# Mutating a minibinder against a bacterial EVE domain-containing protein

Target sequence: MPKRAVKLWLMKSEPDVYSIDDLKRDGSQSWDGVRNYQARNHMRDMAVGDLAIFYHSSAKPPGAAGVCRVCRKAYPDHTQFDGNSEYYDPKASKESPRWWMVDVEFVEKFPDLVSLQAMKDDPKLEGMRVTQKGSRLSIQPVEKPHFKRVLQLAKGKTKLP

Starting binder: GRNYRKLRIEVEVNLEGVDEPIVFTFEFKLDGDLSEDELYNEMFELMRLSYRAVKKFFEERGLPIKEQKNTYTLE

This is the structural model for those sequences.
Amino acid sequence: MPKRAVKLWLMKSEPDVYSIDDLKRDGSQSWDGVRNYQARNHMRDMAVGDLAIFYHSSAKPPGAAGVCRVCRKAYPDHTQFDGNSEYYDPKASKESPRWWMVDVEFVEKFPDLVSLQAMKDDPKLEGMRVTQKGSRLSIQPVEKPHFKRVLQLAKGKTKLP
Amino acid sequence: GRNYRKLRIEVEVNLEGVDEPIVFTFEFKLDGDLSEDELYNEMFELMRLSYRAVKKFFEERGLPIKEQKNTYTLE
Repeated sequence: MPKRAVKLWLMKSEPDVYSIDDLKRDGSQSWDGVRNYQARNHMRDMAVGDLAIFYHSSAKPPGAAGVCRVCRKAYPDHTQFDGNSEYYDPKASKESPRWWMVDVEFVEKFPDLVSLQAMKDDPKLEGMRVTQKGSRLSIQPVEKPHFKRVLQLAKGKTKLP
Repeated sequence: GRNYRKLRIEVEVNLEGVDEPIVFTFEFKLDGDLSEDELYNEMFELMRLSYRAVKKFFEERGLPIKEQKNTYTLE
């Protein structure tokens, strides 16, 4: 069977909820709470071994904080069934789940966060989705040249396949 | 002309030591021209914001929450 090429992503997390430091402490974590159809579809396209920029959103400053790796491919997000969760979906059922999550594991915390403004100012990141006006998508594909450039800016050590 | 969809969000809170729930109701009019995907994306954002606002209200007042849940009706 032909091998699937590793895909590269950007995944947004609010650091007051779950930061790169929290992921480093825990080693791995489920990525629950995605409730956007486009982001959900990206999650379902992920495979074990895919790499992601761990991006701090809603932060001062927002930016790329590190790298994580998909360690479990998409499975139903249990929070959709929990009436006590902020992510509850009363129309979801275990027979017909609507929302999905992956697990990610810690790869690296960058020595310094690469701010969104620094990413917008870098001409080698032209066209990267996270830098575009109105981008609210929490799970985004990333082209290899852009991922490489973020690693360069961050002085990151992760090797891309 | 423009049409609207009505979104009603109920956030139910059970406080520690209190048997009866407290229910907060939020009502929104959403643009009726939104696609189903757009409508549900907006609806879930409002669900999240409503949930967090109620939780913050009680946390700021030092009132321990035992359980909190929300649901919606979309017409």

Every structure here is predicted, and every binding verdict is computed from those structures rather than measured.

## Asn41 to Val

Asn41 to Val makes predicted binding weaker. Asn41, on the binder's first helix, rests against target Asn36, and the mutant has no reliable pose. Valine cannot hydrogen-bond through its side chain and sits less comfortably in a helix, either of which could matter. The starting design remains the template.

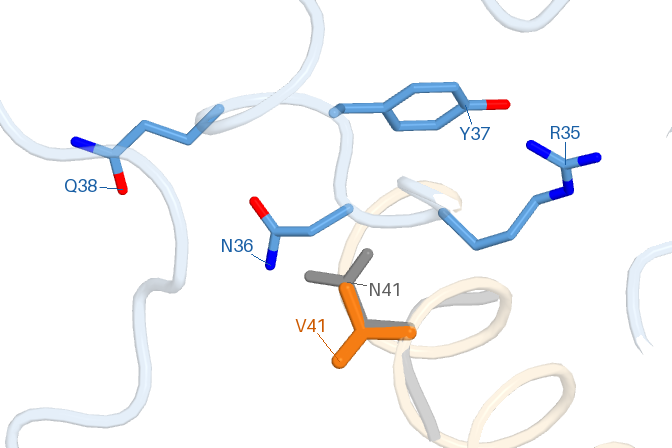
Asn41 to Val near target Arg35, Asn36, Tyr37 and Gln38, with the old side chain gray, the new one orange and target residues blue. Only one of the repeated predictions is pictured each time, with dashes for its possible hydrogen bonds; a bond that most other predictions lack is treated as absent in the text.

## Phe44 to Ile

Introduce Phe44 to Ile and what you get is a predicted decline in binding. The helix's Phe44 ring nestles against target Arg35, Asp89 and Trp99. The mutant cannot be placed with confidence, but a smaller, branched side chain probably fills that space less well.

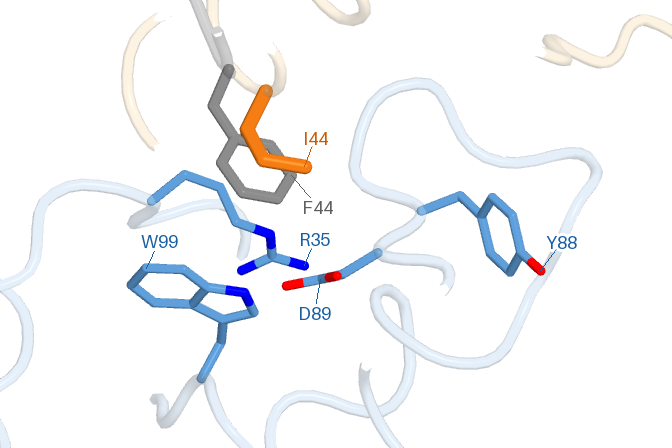
Phe44 to Ile beside target Arg35, Tyr88, Asp89 and Trp99.

## Asn70 to Asp

As a result of Asn70 to Asp, modelled affinity is lost. Asn70, on the binder's third strand, only grazes target Gly83, Ser85 and Tyr88. The mutant's pose is uncertain. A negative charge may be unwelcome beside a loop carrying target Glu86 and Asp89, though such faint contacts explain little.

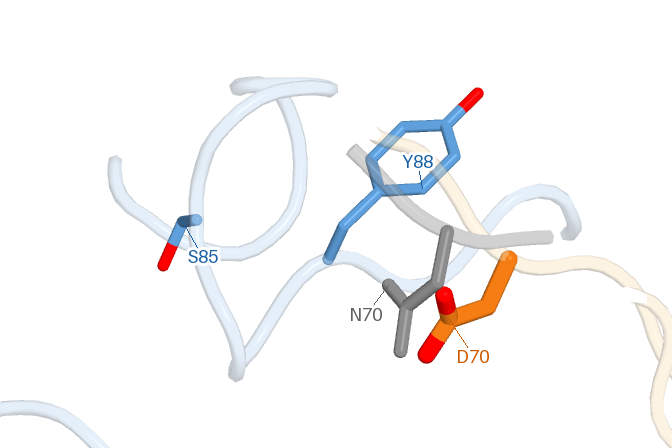
Asn70 to Asp beside target Ser85 and Tyr88.

## Lys69 to Leu and Asn70 to Asp

The binder with Lys69 to Leu and Asn70 to Asp should bind less avidly than the template. Lys69 lies against target Gly83, and the mutant finds no dependable pose. Since Asp70 is already unfavorable alone, we cannot judge the leucine.

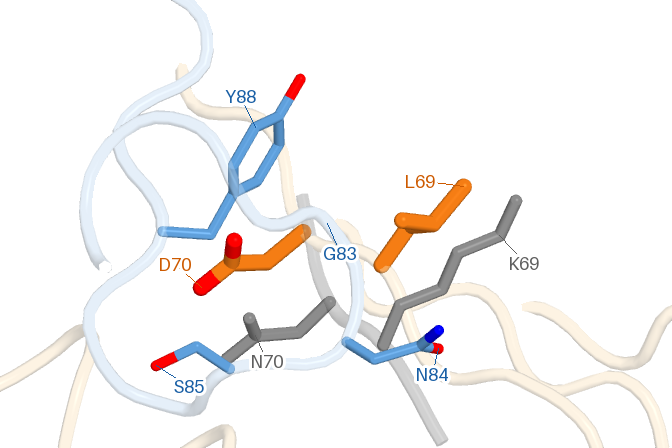
Lys69 to Leu and Asn70 to Asp near target Gly83, Asn84, Ser85 and Tyr88.

## Asp37 to Gly and Arg52 to Gln

For the mutant with Asp37 to Gly and Arg52 to Gln, computed affinity declines. In the template's helix, Asp37 touches target Tyr37, while Arg52 forms salt bridges with target Glu14 and Glu86. No trustworthy pose emerges. Glycine tends to loosen helices and glutamine has no charge to offer, so either could be responsible.

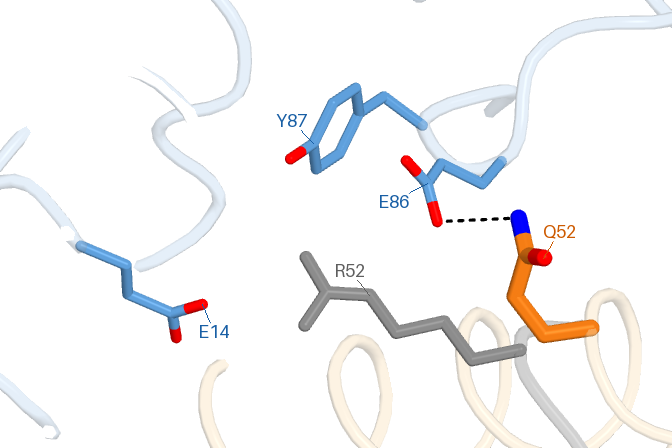
Arg52 to Gln beside target Glu14, Glu86 and Tyr87.

## Tyr40 to Phe

Tyr40 to Phe makes predicted binding weaker. Binder Tyr40 leans from the helix onto target Tyr37, and the mutant's placement is unresolved. Only a hydroxyl is removed, which suggests that a polar tip is useful here, near target Lys91 and Arg98.

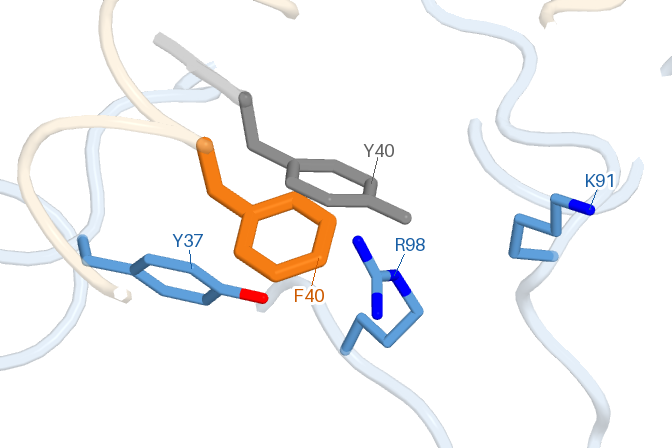
Tyr40 to Phe beside target Tyr37, Lys91 and Arg98.

## Lys69 to Glu and Asn70 to Gly

Introduce Lys69 to Glu with Asn70 to Gly and you get a decline in modelled binding. These strand positions face the target loop around Gly83, and the mutant has no convincing pose. The charge reversal or the more flexible backbone could be to blame.

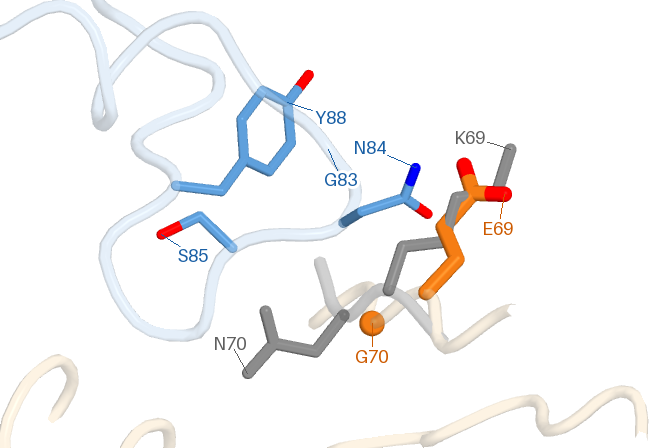
Lys69 to Glu and Asn70 to Gly near target Gly83, Asn84, Ser85 and Tyr88.

## Tyr51 to Gln and Tyr72 to Trp

As a result of Tyr51 to Gln and Tyr72 to Trp, predicted affinity is lost. The helix's Tyr51 lies along target Asn84, Ser85 and Glu86, hydrogen-bonding to the Asn84 backbone. The strand's Tyr72 covers target Pro90 and Lys91. With no reliable mutant pose, we cannot separate losing one ring from enlarging the other.

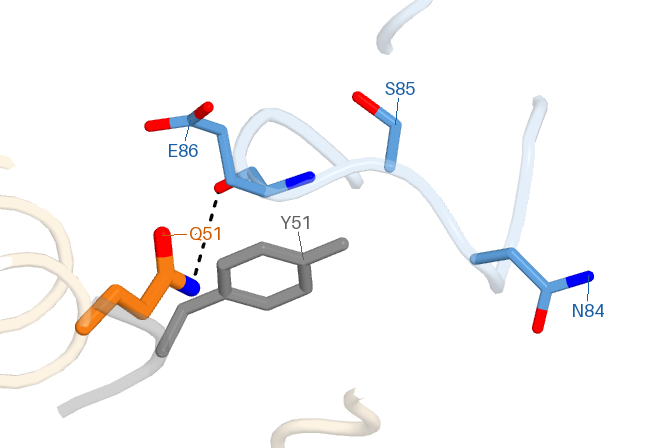
Tyr51 to Gln beside target Asn84, Ser85 and Glu86.

## Met43 to Ala

The binder with Met43 to Ala should bind more avidly than the template. Neither side chain keeps contact with the target. Elsewhere, however, binder Arg52 gains a hydrogen bond to target Tyr87, and binder Glu67 gains one to target Asn84. The effect looks indirect: perhaps the small, helix-friendly alanine lets the binder settle differently. This mutant becomes the template.

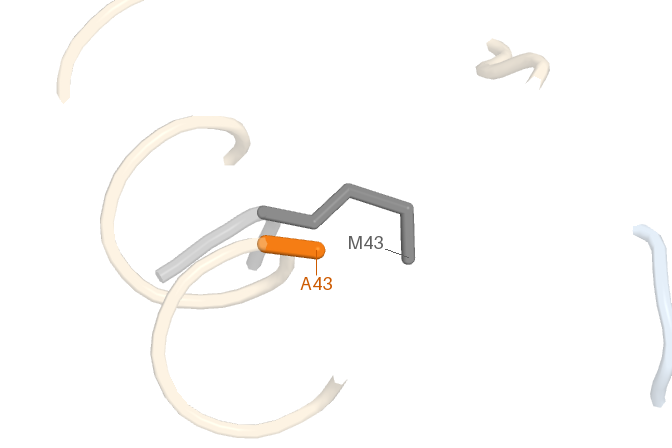
Met43 to Ala, with no target residue close enough to draw.

## Lys69 to Met

For the Lys69 to Met mutant, predicted affinity declines. Methionine contacts target Tyr88 where lysine contacted Gly83. Meanwhile, binder Tyr40, Arg52 and Glu67 lose their hydrogen bonds to target Lys91, Tyr87 and Asn84, respectively. On this template, the new greasy contact apparently does not make up for them.

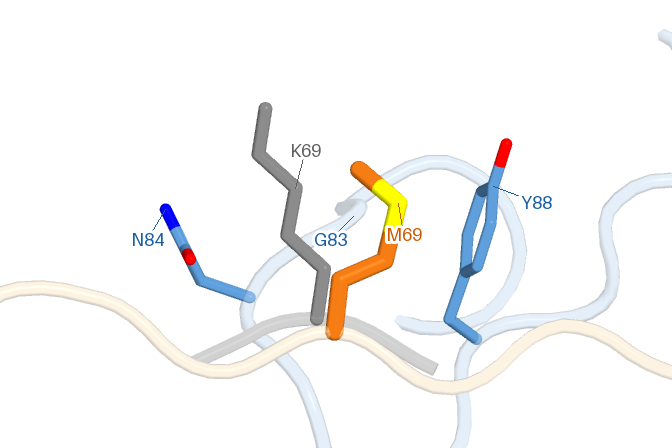
Lys69 to Met beside target Gly83, Asn84 and Tyr88.

## Asn41 to Tyr and Lys69 to Thr

Asn41 to Tyr together with Lys69 to Thr makes predicted binding much weaker. In this template, Asn41 touches target Asn36 and hydrogen-bonds to Gln38 and the Tyr37 backbone, while Lys69 meets target Gly83. The mutant cannot be placed reliably. Tyrosine may be too bulky for the asparagine's niche, but the shorter threonine could also contribute.

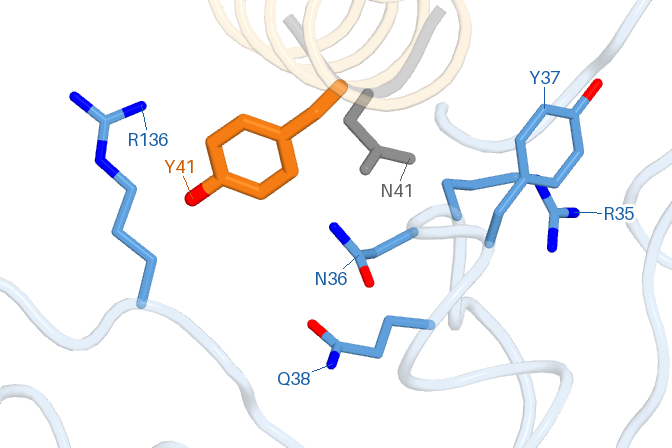
Asn41 to Tyr near target Arg35, Asn36, Tyr37, Gln38 and Arg136.

## Arg52 to Lys

Introduce Arg52 to Lys and what you get is a steep decline in computed binding. Arginine bridges target Glu14 and Glu86 while hydrogen-bonding to Tyr87, and the lysine mutant has no dependable pose. Since the charge is preserved, the site probably needs arginine's reach and its broad guanidinium group, which can serve several partners at once.

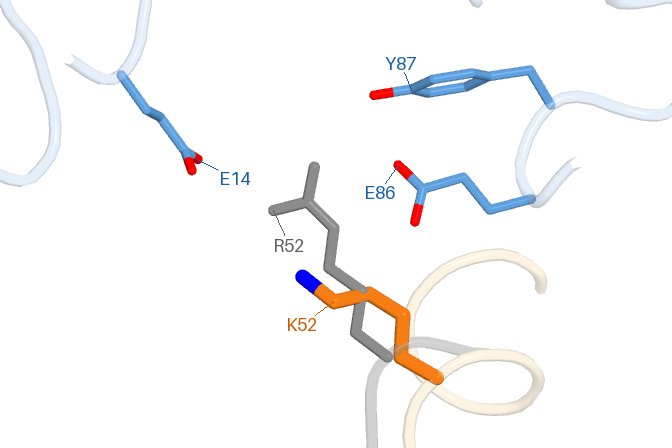
Arg52 to Lys beside target Glu14, Glu86 and Tyr87.

## Met47 to Glu and Lys69 to Glu

As a result of Met47 to Glu and Lys69 to Glu, much of the predicted affinity is lost. The helix's Met47 only brushes target Tyr88, Lys69 rests on target Gly83, and the mutant's pose is uncertain. Extra negative charge near this acidic loop is a plausible cause, though neither mutation is isolated.

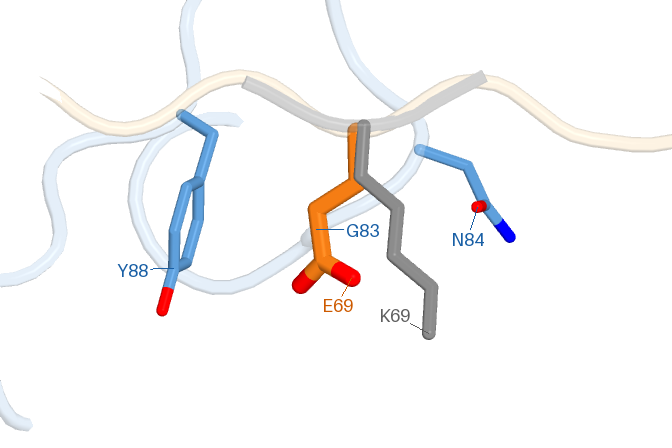
Lys69 to Glu, laid onto the earlier design's pose, near target Gly83, Asn84 and Tyr88.

## Tyr40 to Glu

The binder with Tyr40 to Glu should bind more avidly than the template. Tyrosine touches target Tyr37 and hydrogen-bonds to Lys91. Glutamate keeps the Tyr37 contact, adds a hydrogen bond to it, and forms salt bridges with target Lys91 and Arg98. That charge match seems to outweigh losing binder Glu67's bond to target Asn84 and binder Tyr72's contact with target Pro90. It also fits the phenylalanine result, where polarity seemed to matter. Glu40 is carried forward.

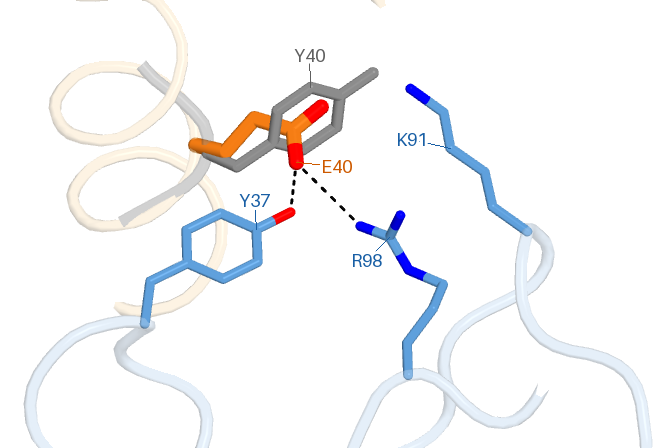
Tyr40 to Glu beside target Tyr37, Lys91 and Arg98.

## Asp37 to Glu

For the Asp37 to Glu mutant, modelled affinity improves. Both side chains lie against target Tyr37, and binder Tyr72 regains its contact with target Pro90. The local contacts do not explain the gain, although glutamate is longer and generally suits helices better. Glu37 joins the template.

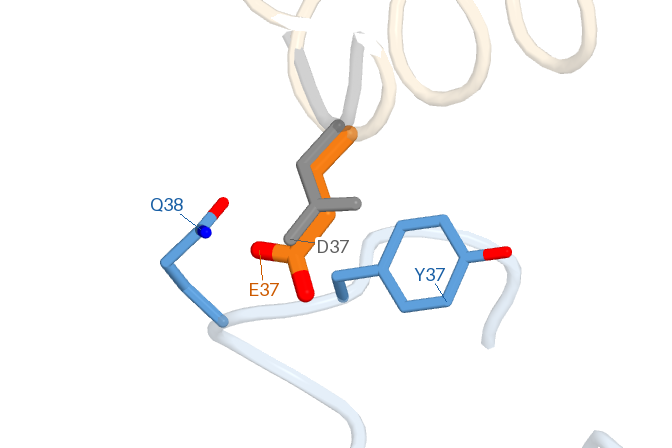
Binder Asp37 to Glu beside target Tyr37 and Gln38.

## Arg48 to Lys

Arg48 to Lys makes predicted binding essentially no different. The helix's Arg48 forms a salt bridge with target Glu14, whereas lysine only skims Glu14, Glu86 and Tyr87. Binder Glu40 and Tyr72 also stop nestling against target Tyr37 and Pro90, respectively. This salt bridge therefore looks dispensable. The template keeps arginine.

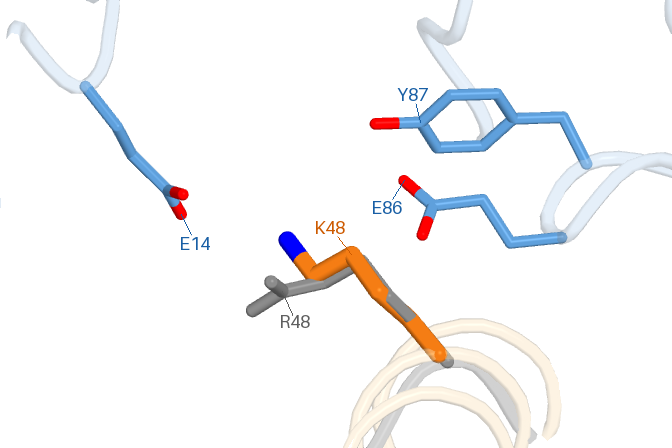
Arg48 to Lys beside target Glu14, Glu86 and Tyr87.

## Tyr51 to Ala

Introduce Tyr51 to Ala and you get a decline in predicted binding. Tyrosine hydrogen-bonds to the target's Asn84 backbone and covers Ser85 and Glu86. Alanine makes no lasting contact, and binder Tyr72 slips off target Pro90. The ring and its hydroxyl probably help hold this loop.

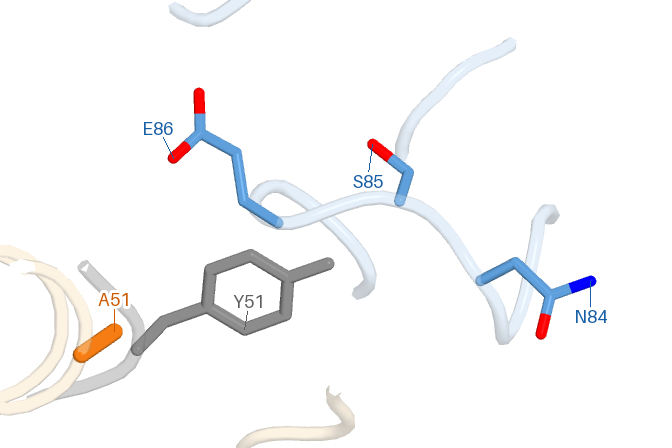
Tyr51 to Ala beside target Asn84, Ser85 and Glu86.

## Arg48 to Ile and Lys69 to Met

As a result of Arg48 to Ile and Lys69 to Met, predicted affinity is gained. Position 48 trades its salt bridge with target Glu14 for packing against Arg35 and Tyr87. Where Lys69 only grazes target Gly83 and Asn84, methionine settles against Gly83 and Tyr88. Binder Glu45 gains a salt bridge with target Arg136, and the binder's Gln68 backbone hydrogen-bonds to target Asn84, though binder Glu40 packs less closely with target Tyr37.

Removing a positive charge near target Arg35 and adding nonpolar surface could both help. However, Ile48 is never tested alone and Met69 is unfavorable on an earlier template, so the credit goes to the pair. Both are kept.

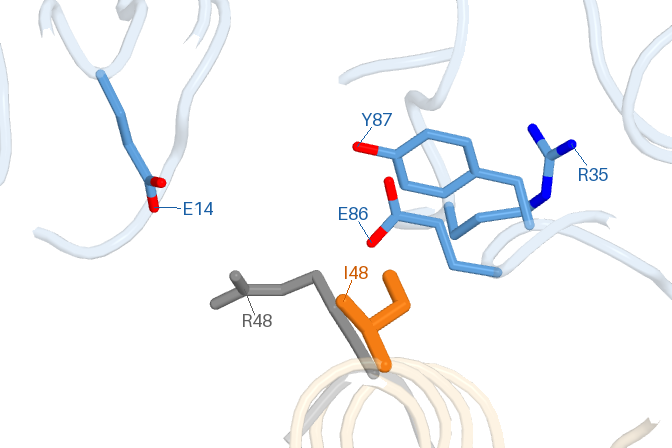
Arg48 to Ile beside target Glu14, Arg35, Glu86 and Tyr87.

## The final design

The best design carries Asp37 to Glu, Tyr40 to Glu, Met43 to Ala, Arg48 to Ile and Lys69 to Met. It is predicted to bind far better than the starting design, with a confidently modelled interface.

Final binder: GRNYRKLRIEVEVNLEGVDEPIVFTFEFKLDGDLSEEELENEAFELMILSYRAVKKFFEERGLPIKEQMNTYTLE

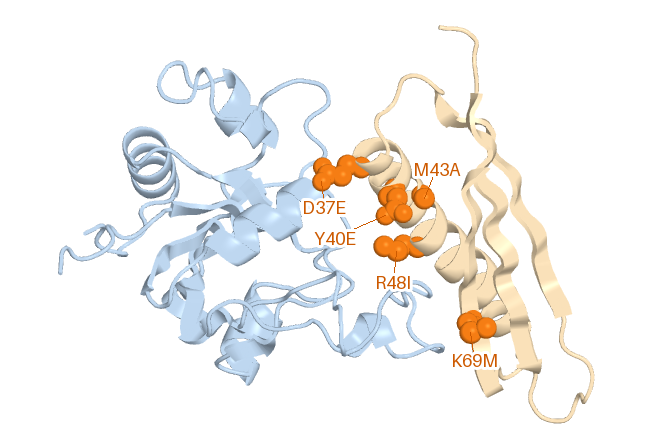
The final complex, with the target pale blue, the binder pale orange and side chains that differ from the start as orange spheres.

## What this target wants

The predictions favor a helix with acidic residues facing the target's basic ones: Glu40 toward target Lys91 and Arg98, with Glu42 and Glu45 near target Arg136. They also favor Glu37 against target Tyr37, a small polar Asn41 by target Asn36 and Gln38, and a small Ala43 away from the interface.

Further along, they favor an aromatic Phe44 against target Arg35 and Trp99, Tyr51 along target Asn84 to Glu86, and specifically arginine at 52 for target Glu14, Glu86 and Tyr87. Nonpolar Ile48 and Met69 are favored as a pair, meeting target Tyr87 and Tyr88, while binder Tyr72 covers target Pro90 and Lys91.

They argue against shrinking binder Phe44 or Tyr51, replacing Asn41 or Arg52, or leaving position 40 without a polar group. Added acids at binder positions 47, 69 and 70 also look risky, though only Asp70 is tested alone.